# An antibody Fv against a Rieske domain

The binder covers a patch of short strands and neighbouring loops on a Rieske domain-containing protein from Poribacteria bacterium. Two arginines lie at one side of this patch, hydrophobic residues cross its middle, and two histidines sit in loops at the other side. All structures and binding outcomes described here are computed, not measured.

Target sequence: MSDYTTVTKTSAIREGRGKAFTINGRRIAIFNENGEFCAVDNTCPHALGSLGRGRIRNGIAVCPVHGYAYDTKTGECQTDPRLRVRTYPVIVEDEEIKVEVKSDA

Starting antibody Fv: VH: EVQLVESGGGLVQPGGSLRLSCAASGFNINFFIMHWVRQAPGKGLEWVASIMAILEETSYADSVKGRFTISADTSKNTAYLQMNSLRAEDTAVYYCARREDFAFAYWGQGTLVTVSS VL: DIQMTQSPSSLSASVGDRVTITCRASQSIGLGLAWYQQKPGKAPKLLIYSASTLASGVPSRFSGSRSGTDFTLTISSLQPEDFATYYCQQALFLTSTFGQGTKVEIK

The predicted pose of the binder on its target:
């Protein structure tokens, strides 16, 4: 079974920006960079800030609280190598953003 | 280890220009907010400018807006402060600092700029 | 613009004294306040961040507290090495403001 959830339309997230969503109790940030969409955990592990309120550039999402920077392909923190966020597969179909969040393991 | 080394200070006439450098090692400046802070002789600390290179975002104190420009060359891991239209009140030791959280945890040794006829 | 009003500008104290320095923000800054110690000819040294968290290696005689927009640095028992100038500082994402400083001198 596919765990892809339709989350929002591509127009809902501005270029260079993100937006946070709650899906089955999981907080996920989705970013738009040049019409390409990526998804990571919304909670910044450093101080629990919302990454979805931050910016993205060159594939790096930046938390708006302390500026901790995460590679959105690998989830690795560039600011502190001990930190990371989970990444999630994203597809876009008919201007709808869909994110795979696996139900029950 | 994190190190910050400022250079480029010196004596300059009013109305002149000077470029300060902050050479960083032990981290990639692209992913950190870098700051310039100055201290006039016998005076307190004054924040001057900041840059977050990955976002290409900068901010300036009102006292230097339009005259000073902060920049970064990430290939050299170096931040710069271009100071134009210098005034006597710009005389200070200039520190660069790396932001950690909402604090400046790492500082360079400072470089002295003297603006005098 | 956020203004940081630090008081007193200077104080005289003896070894063993309890010293209190205050800083008031002109508007809410949450916990976004740091304290620094600076000795002549040296770069500032971070003492406290997030209003009350001690930086690494800072002695426990230093403490910070917050009440609304009023922030306090306390030295519970002043030591000879604590005679210095102290600064409060707020930072937003890309902007920052320092207080004017408090010089702590030997009585």

Numbering runs sequentially along each chain, without an antibody numbering scheme. Binder residues are labelled heavy-chain or light-chain, and unlabelled residues belong to the target. Each candidate is built from and compared with the template, the best design so far.

## The polar contacts of CDR-H3 and CDR-H2

The first candidate changes D to W at heavy-chain position 101, in CDR-H3, where the aspartate hydrogen-bonds to target H46 and rests against H66. It is a poorer predicted binder and is set aside. No reliable bound arrangement emerges, so its contacts are unknown, but tryptophan may be too bulky beside the histidines.

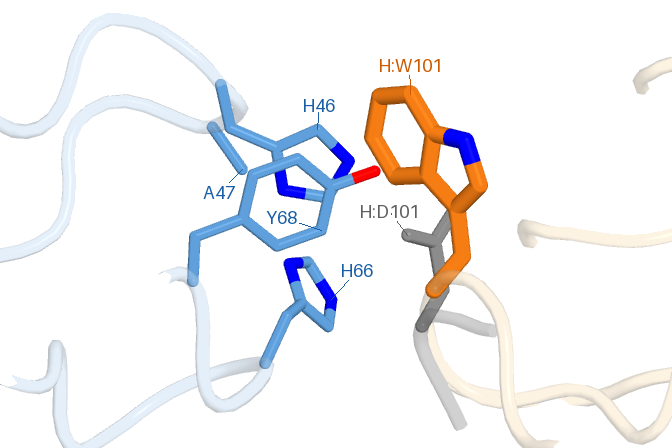
Heavy-chain D to W at position 101 near target H46, H66 and Y68, with the old side chain gray, the new one orange and target residues blue. Each close-up shows one of several predicted models, with close polar atoms joined by dashes; only those that persist from model to model count as bonds in the text.

In CDR-H2, heavy-chain E56 and E57 form salt bridges with target R57 and R55, respectively. Changing E to Y at position 56 and E to K at position 57 brings a large predicted loss. The complex cannot be modelled with confidence. Removing both negative charges and adding a positive one probably suits the arginines badly, though the replacements cannot be judged separately.

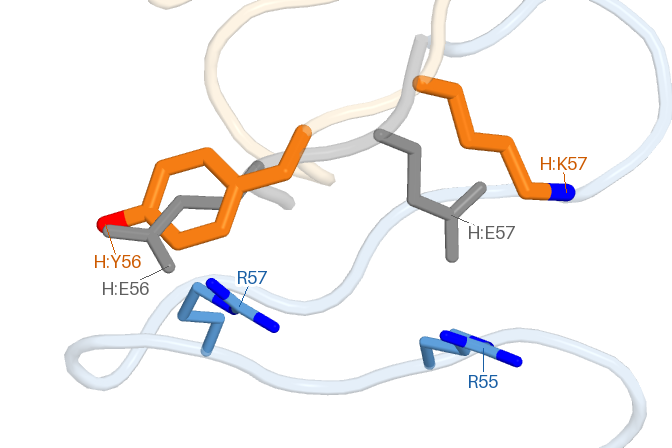
Heavy-chain E to Y at position 56 and E to K at position 57, with target R55 and R57.

## CDR-H3 and the light chain at the histidine loops

Heavy-chain E100 has no consistent contact with the target. With E to Q at position 100, the candidate is a better predicted binder and becomes the template. The glutamine hydrogen-bonds to target Y68. Its amide has about the same reach as glutamate but is neutral and can donate hydrogen bonds, which may explain the benefit.

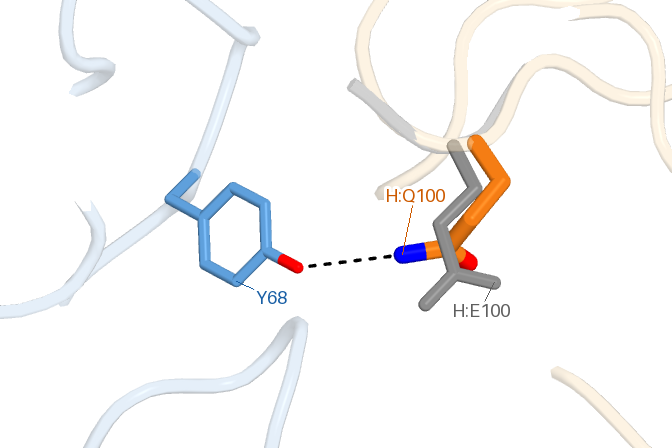
Heavy-chain E to Q at position 100, with target Y68.

The next candidate pairs D to G at heavy-chain position 101 with G to D at light-chain position 32, in CDR-L1. The old aspartate contacts H46 and H66, while the old glycine has no regular partner. The result is a predicted gain, and both replacements are carried forward. Heavy-chain G101 only grazes H46, H66 and Y68, and light-chain D32 only brushes H66. Such faint contacts explain neither the gain nor which replacement supplies it.

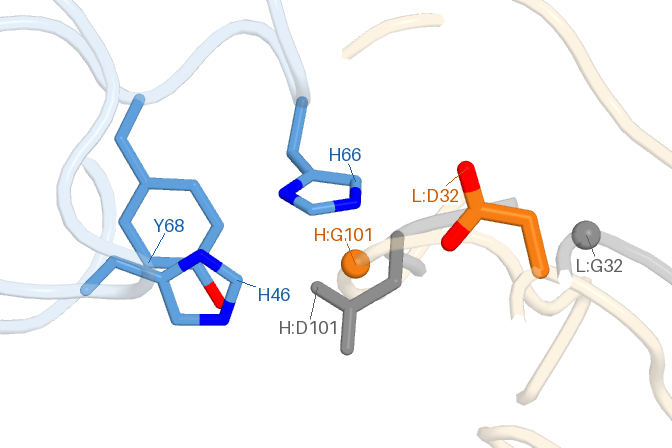
Heavy-chain D to G at position 101 and light-chain G to D at position 32, with target H46, H66 and Y68.

G to R at heavy-chain position 101 comes together with F to M at light-chain position 93, in CDR-L3. The glycine makes only those faint contacts, and the phenylalanine lies against V62, P64 and G67. A predicted loss follows, so the template stays. The arginine hydrogen-bonds to H46 and presses on both histidines, while the methionine runs along P64 through G67. Despite these contacts, crowding at the first site or losing a rigid ring at the second could be costly.

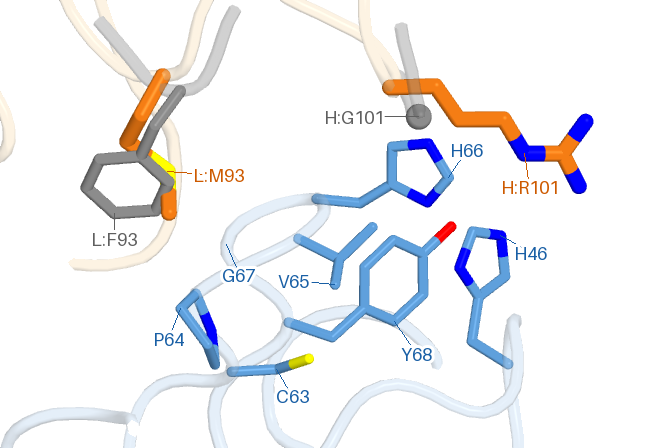
Heavy-chain G to R at position 101 and light-chain F to M at position 93, with target H46 and P64 through G67.

## The central strands and the site beside H66

Heavy-chain I54, in CDR-H2, leans on target I60 and hydrogen-bonds through its backbone to R57. Changing I to W at position 54 makes a much poorer predicted binder, which is dropped. It has no dependable docked structure. With the backbone held so close to the target, there is probably little room for a large ring.

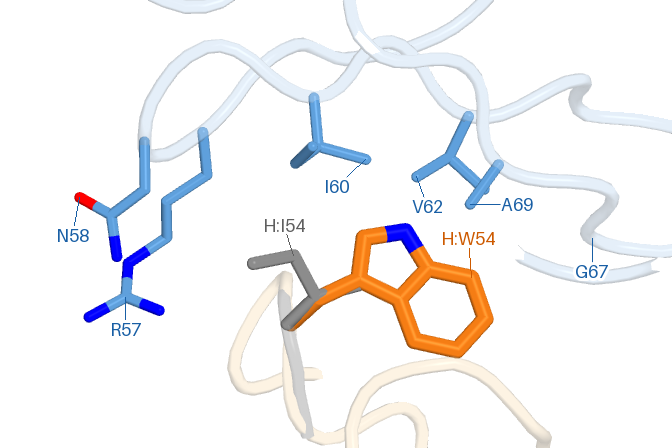
Heavy-chain I to W at position 54, laid onto the earlier design's pose, with target R57, I60 and V62.

In CDR-H3, heavy-chain F102 lies against target H66. F to D at position 102 yields a predicted gain and a new template. The aspartate itself scarcely reaches H66, but contacts appear elsewhere: heavy-chain F31 and G101 make backbone hydrogen bonds to T79 and Y68, respectively, and light-chain D32 settles against H66. Exchanging the ring for an acidic side chain may let the surrounding loops seat better.

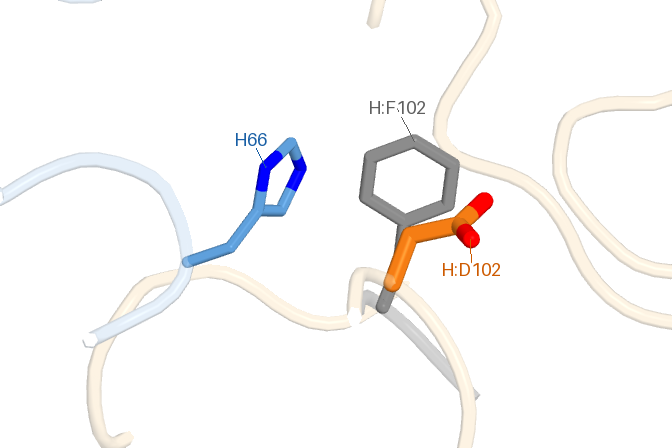
Heavy-chain F to D at position 102, with target H66.

Heavy-chain I33, in CDR-H1, just skims H66 and G67. I to L at position 33 leaves predicted binding about level and is not adopted. Leucine skims the same residues, so this loose contact seems indifferent to where the side chain branches.

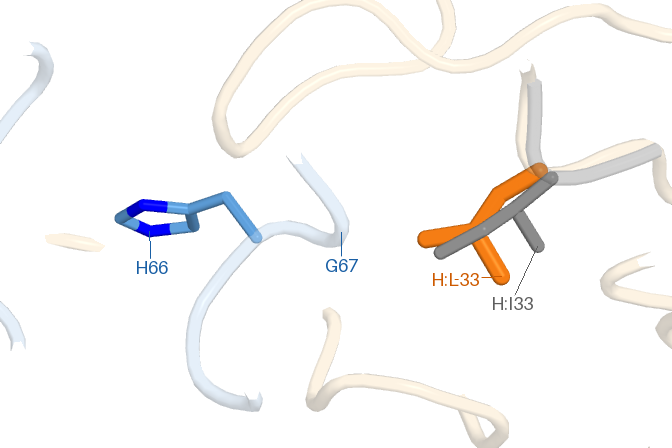
Heavy-chain I to L at position 33, with target H66 and G67.

Another candidate changes I to V at heavy-chain position 54, the site touching I60 and R57. Predicted binding is essentially unchanged, and isoleucine stays. Valine preserves both the hydrophobic contact and the backbone hydrogen bond. Given the tryptophan result, a compact branched side chain appears to be what fits here.

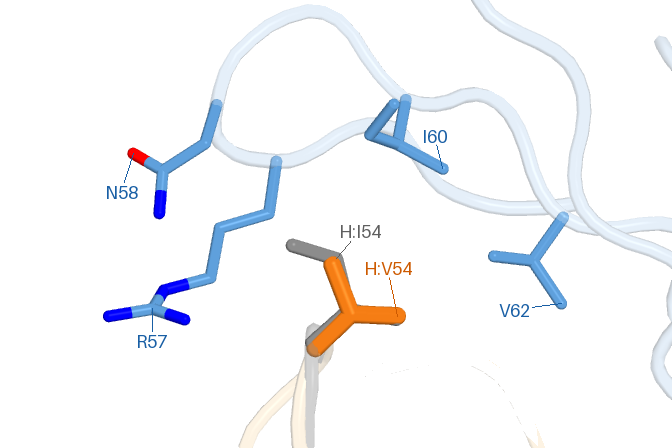
Heavy-chain I to V at position 54, with target R57, I60 and V62.

Heavy-chain L55 rests on R55 and V62, and light-chain F93 on V62, P64 and G67. Combining L to Y at position 55 with F to L at position 93 causes a large predicted loss, and neither is kept. The tyrosine hydrogen-bonds to the target backbone at R55 and V62, also touching I56 and R57. The new leucine contacts P64 and H66. The added bonds do not explain the outcome; either tyrosine's bulk or the missing light-chain ring might.

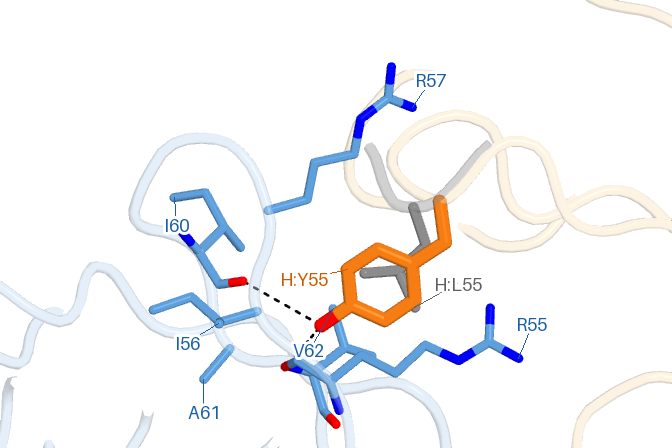
Heavy-chain L to Y at position 55, with target R55, I56, R57 and V62.

Heavy-chain D102, at the fringe of H66, is lengthened by D to E at position 102. There is no clear predicted gain or loss, so aspartate remains. Glutamate touches H66 just as lightly, suggesting that the shared charge matters more than exact length.

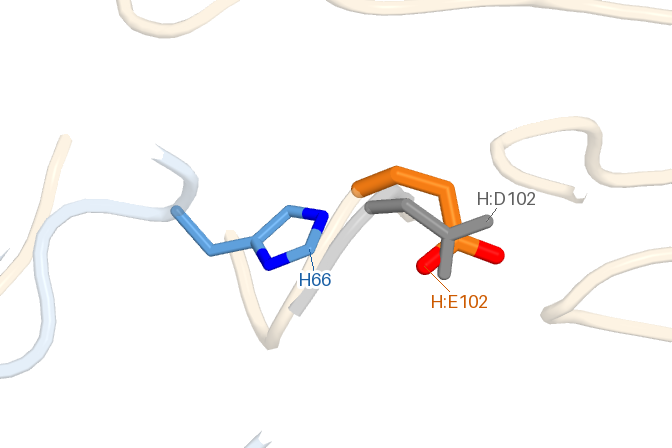
Heavy-chain D to E at position 102, with target H66.

## The light-chain loops and the interface rim

In CDR-L3, light-chain L92 grazes V65, while light-chain F93 covers V62, P64 and G67. The candidate with L to S at position 92 and F to Y at position 93 is a better predicted binder and takes over as the template. Serine still grazes V65, and tyrosine lies on P64 and G67. Flat rings generally sit well on proline and glycine, and both replacements add polarity, but the contacts reveal no clear cause or individual credit.

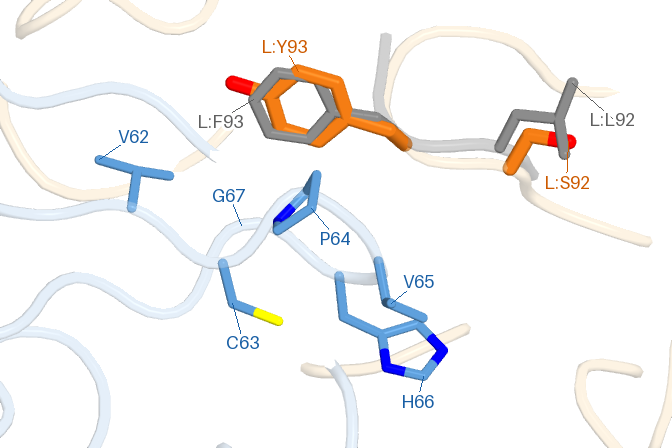
Light-chain L to S at position 92 and F to Y at position 93, with target P64, V65 and G67.

Heavy-chain F31, in CDR-H1, sits against I60, A69 and Q78, with a backbone hydrogen bond to T79. After F to Y at position 31, predicted binding is much the same, and the template stands. Tyrosine keeps all these contacts, so the ring probably does the work, with the hydroxyl adding little.

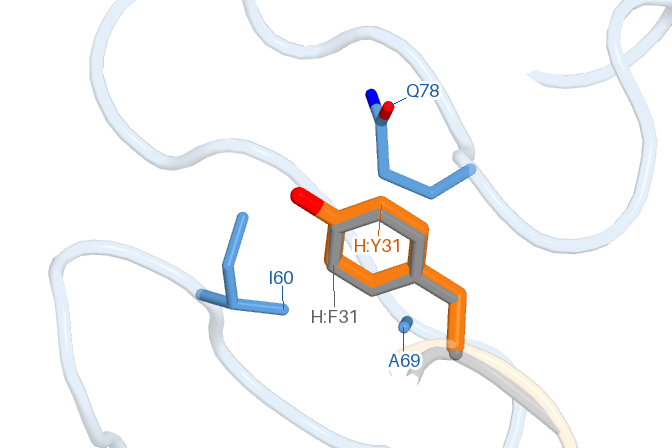
Heavy-chain F to Y at position 31, with target I60, A69 and Q78.

Light-chain D32 now both touches and hydrogen-bonds to target H66. D to H at position 32 produces a far poorer predicted binder and is discarded. The new histidine loses the bond and hardly meets H66. A short carboxylate seems to be a better partner for the target's ring.

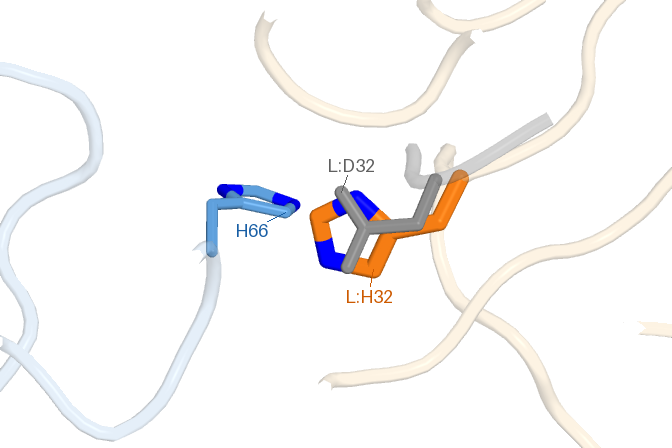
Light-chain D to H at position 32, with target H66.

D to E at heavy-chain position 102 returns on the updated template, where the aspartate still only brushes H66. Predicted binding again holds steady, and aspartate is retained. Glutamate makes the same slight contact, supporting the idea that either acid serves.

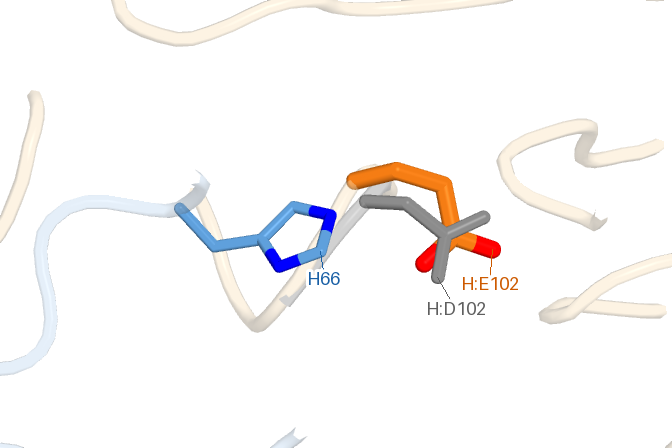
Heavy-chain D to E at position 102, beside target H66.

Heavy-chain E57 lies along target R55 and forms a salt bridge with it. E to W at position 57 results in a large predicted loss and is rejected. Tryptophan still lies against the arginine but cannot pair with its charge. As with the earlier lysine-containing candidate, the missing salt bridge is a likely cause.

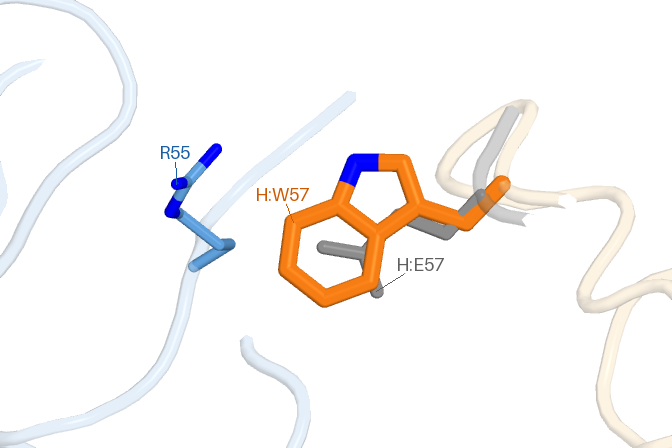
Heavy-chain E to W at position 57, with target R55.

G to D at heavy-chain position 101 restores the starting residue at a site whose backbone now hydrogen-bonds to Y68. This candidate is a poorer predicted binder, so glycine stays. Aspartate regains its bond to H46, but the Y68 bond disappears and light-chain D32 no longer rests on H66. Alongside the tryptophan and arginine candidates, this suggests that a side chain here hinders the loop's close approach.

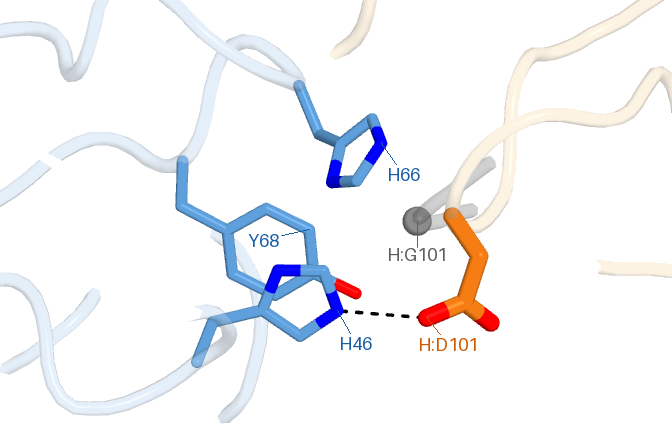
Heavy-chain G to D at position 101, with target H46, H66 and Y68.

Heavy-chain D102, with its marginal H66 contact, has its charge reversed by D to R at position 102. The predicted loss is large, and the template is unchanged. Arginine lies against H66 and hydrogen-bonds to it and to the V65 backbone. However, heavy-chain G101 loses its Y68 bond, and light-chain D32 loses its hold on H66. Like the original phenylalanine, a large residue on H66 seems to displace more useful contacts.

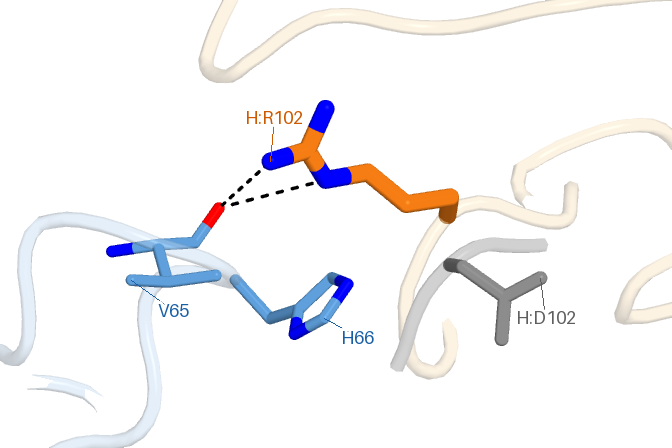
Heavy-chain D to R at position 102, with target V65 and H66.

## The complete interface

The best design carries heavy-chain Q100, G101 and D102 with light-chain D32, S92 and Y93. It is a far better predicted binder than the starting Fv, and its interface is modelled with confidence.

Best design: VH: EVQLVESGGGLVQPGGSLRLSCAASGFNINFFIMHWVRQAPGKGLEWVASIMAILEETSYADSVKGRFTISADTSKNTAYLQMNSLRAEDTAVYYCARRQGDAFAYWGQGTLVTVSS VL: DIQMTQSPSSLSASVGDRVTITCRASQSIGLDLAWYQQKPGKAPKLLIYSASTLASGVPSRFSGSRSGTDFTLTISSLQPEDFATYYCQQASYLTSTFGQGTKVEIK

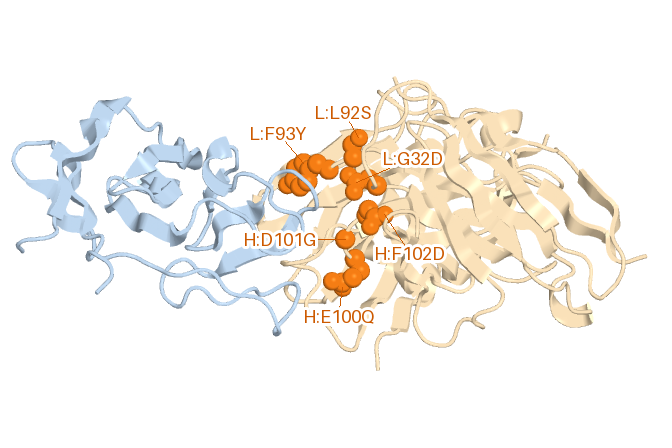
The whole final complex, with the target pale blue, the binder pale orange and side chains that differ from the start as orange spheres.

Opposite target R55 and R57, the predictions favor keeping the glutamates at heavy-chain positions 57 and 56, with the clearer evidence at 57. Over I60 and V62, they favor the existing heavy-chain M52 and L55, with isoleucine or valine at position 54. Either phenylalanine or tyrosine at heavy-chain position 31 covers I60, A69 and Q78, while heavy-chain F32 rests on T79.

Around H66 and Y68, they favor glutamine at heavy-chain position 100, glycine at 101, either acid at 102, and aspartate at light-chain position 32. Light-chain Y93 over P64 and G67 is favored together with light-chain S92.

The predictions disfavor bulky residues at heavy-chain positions 54, 101 and 102, and the loss of acids facing the arginines or H66. On this surface, a new hydrogen bond appears to be a poor trade when it costs neighbouring residues their contacts.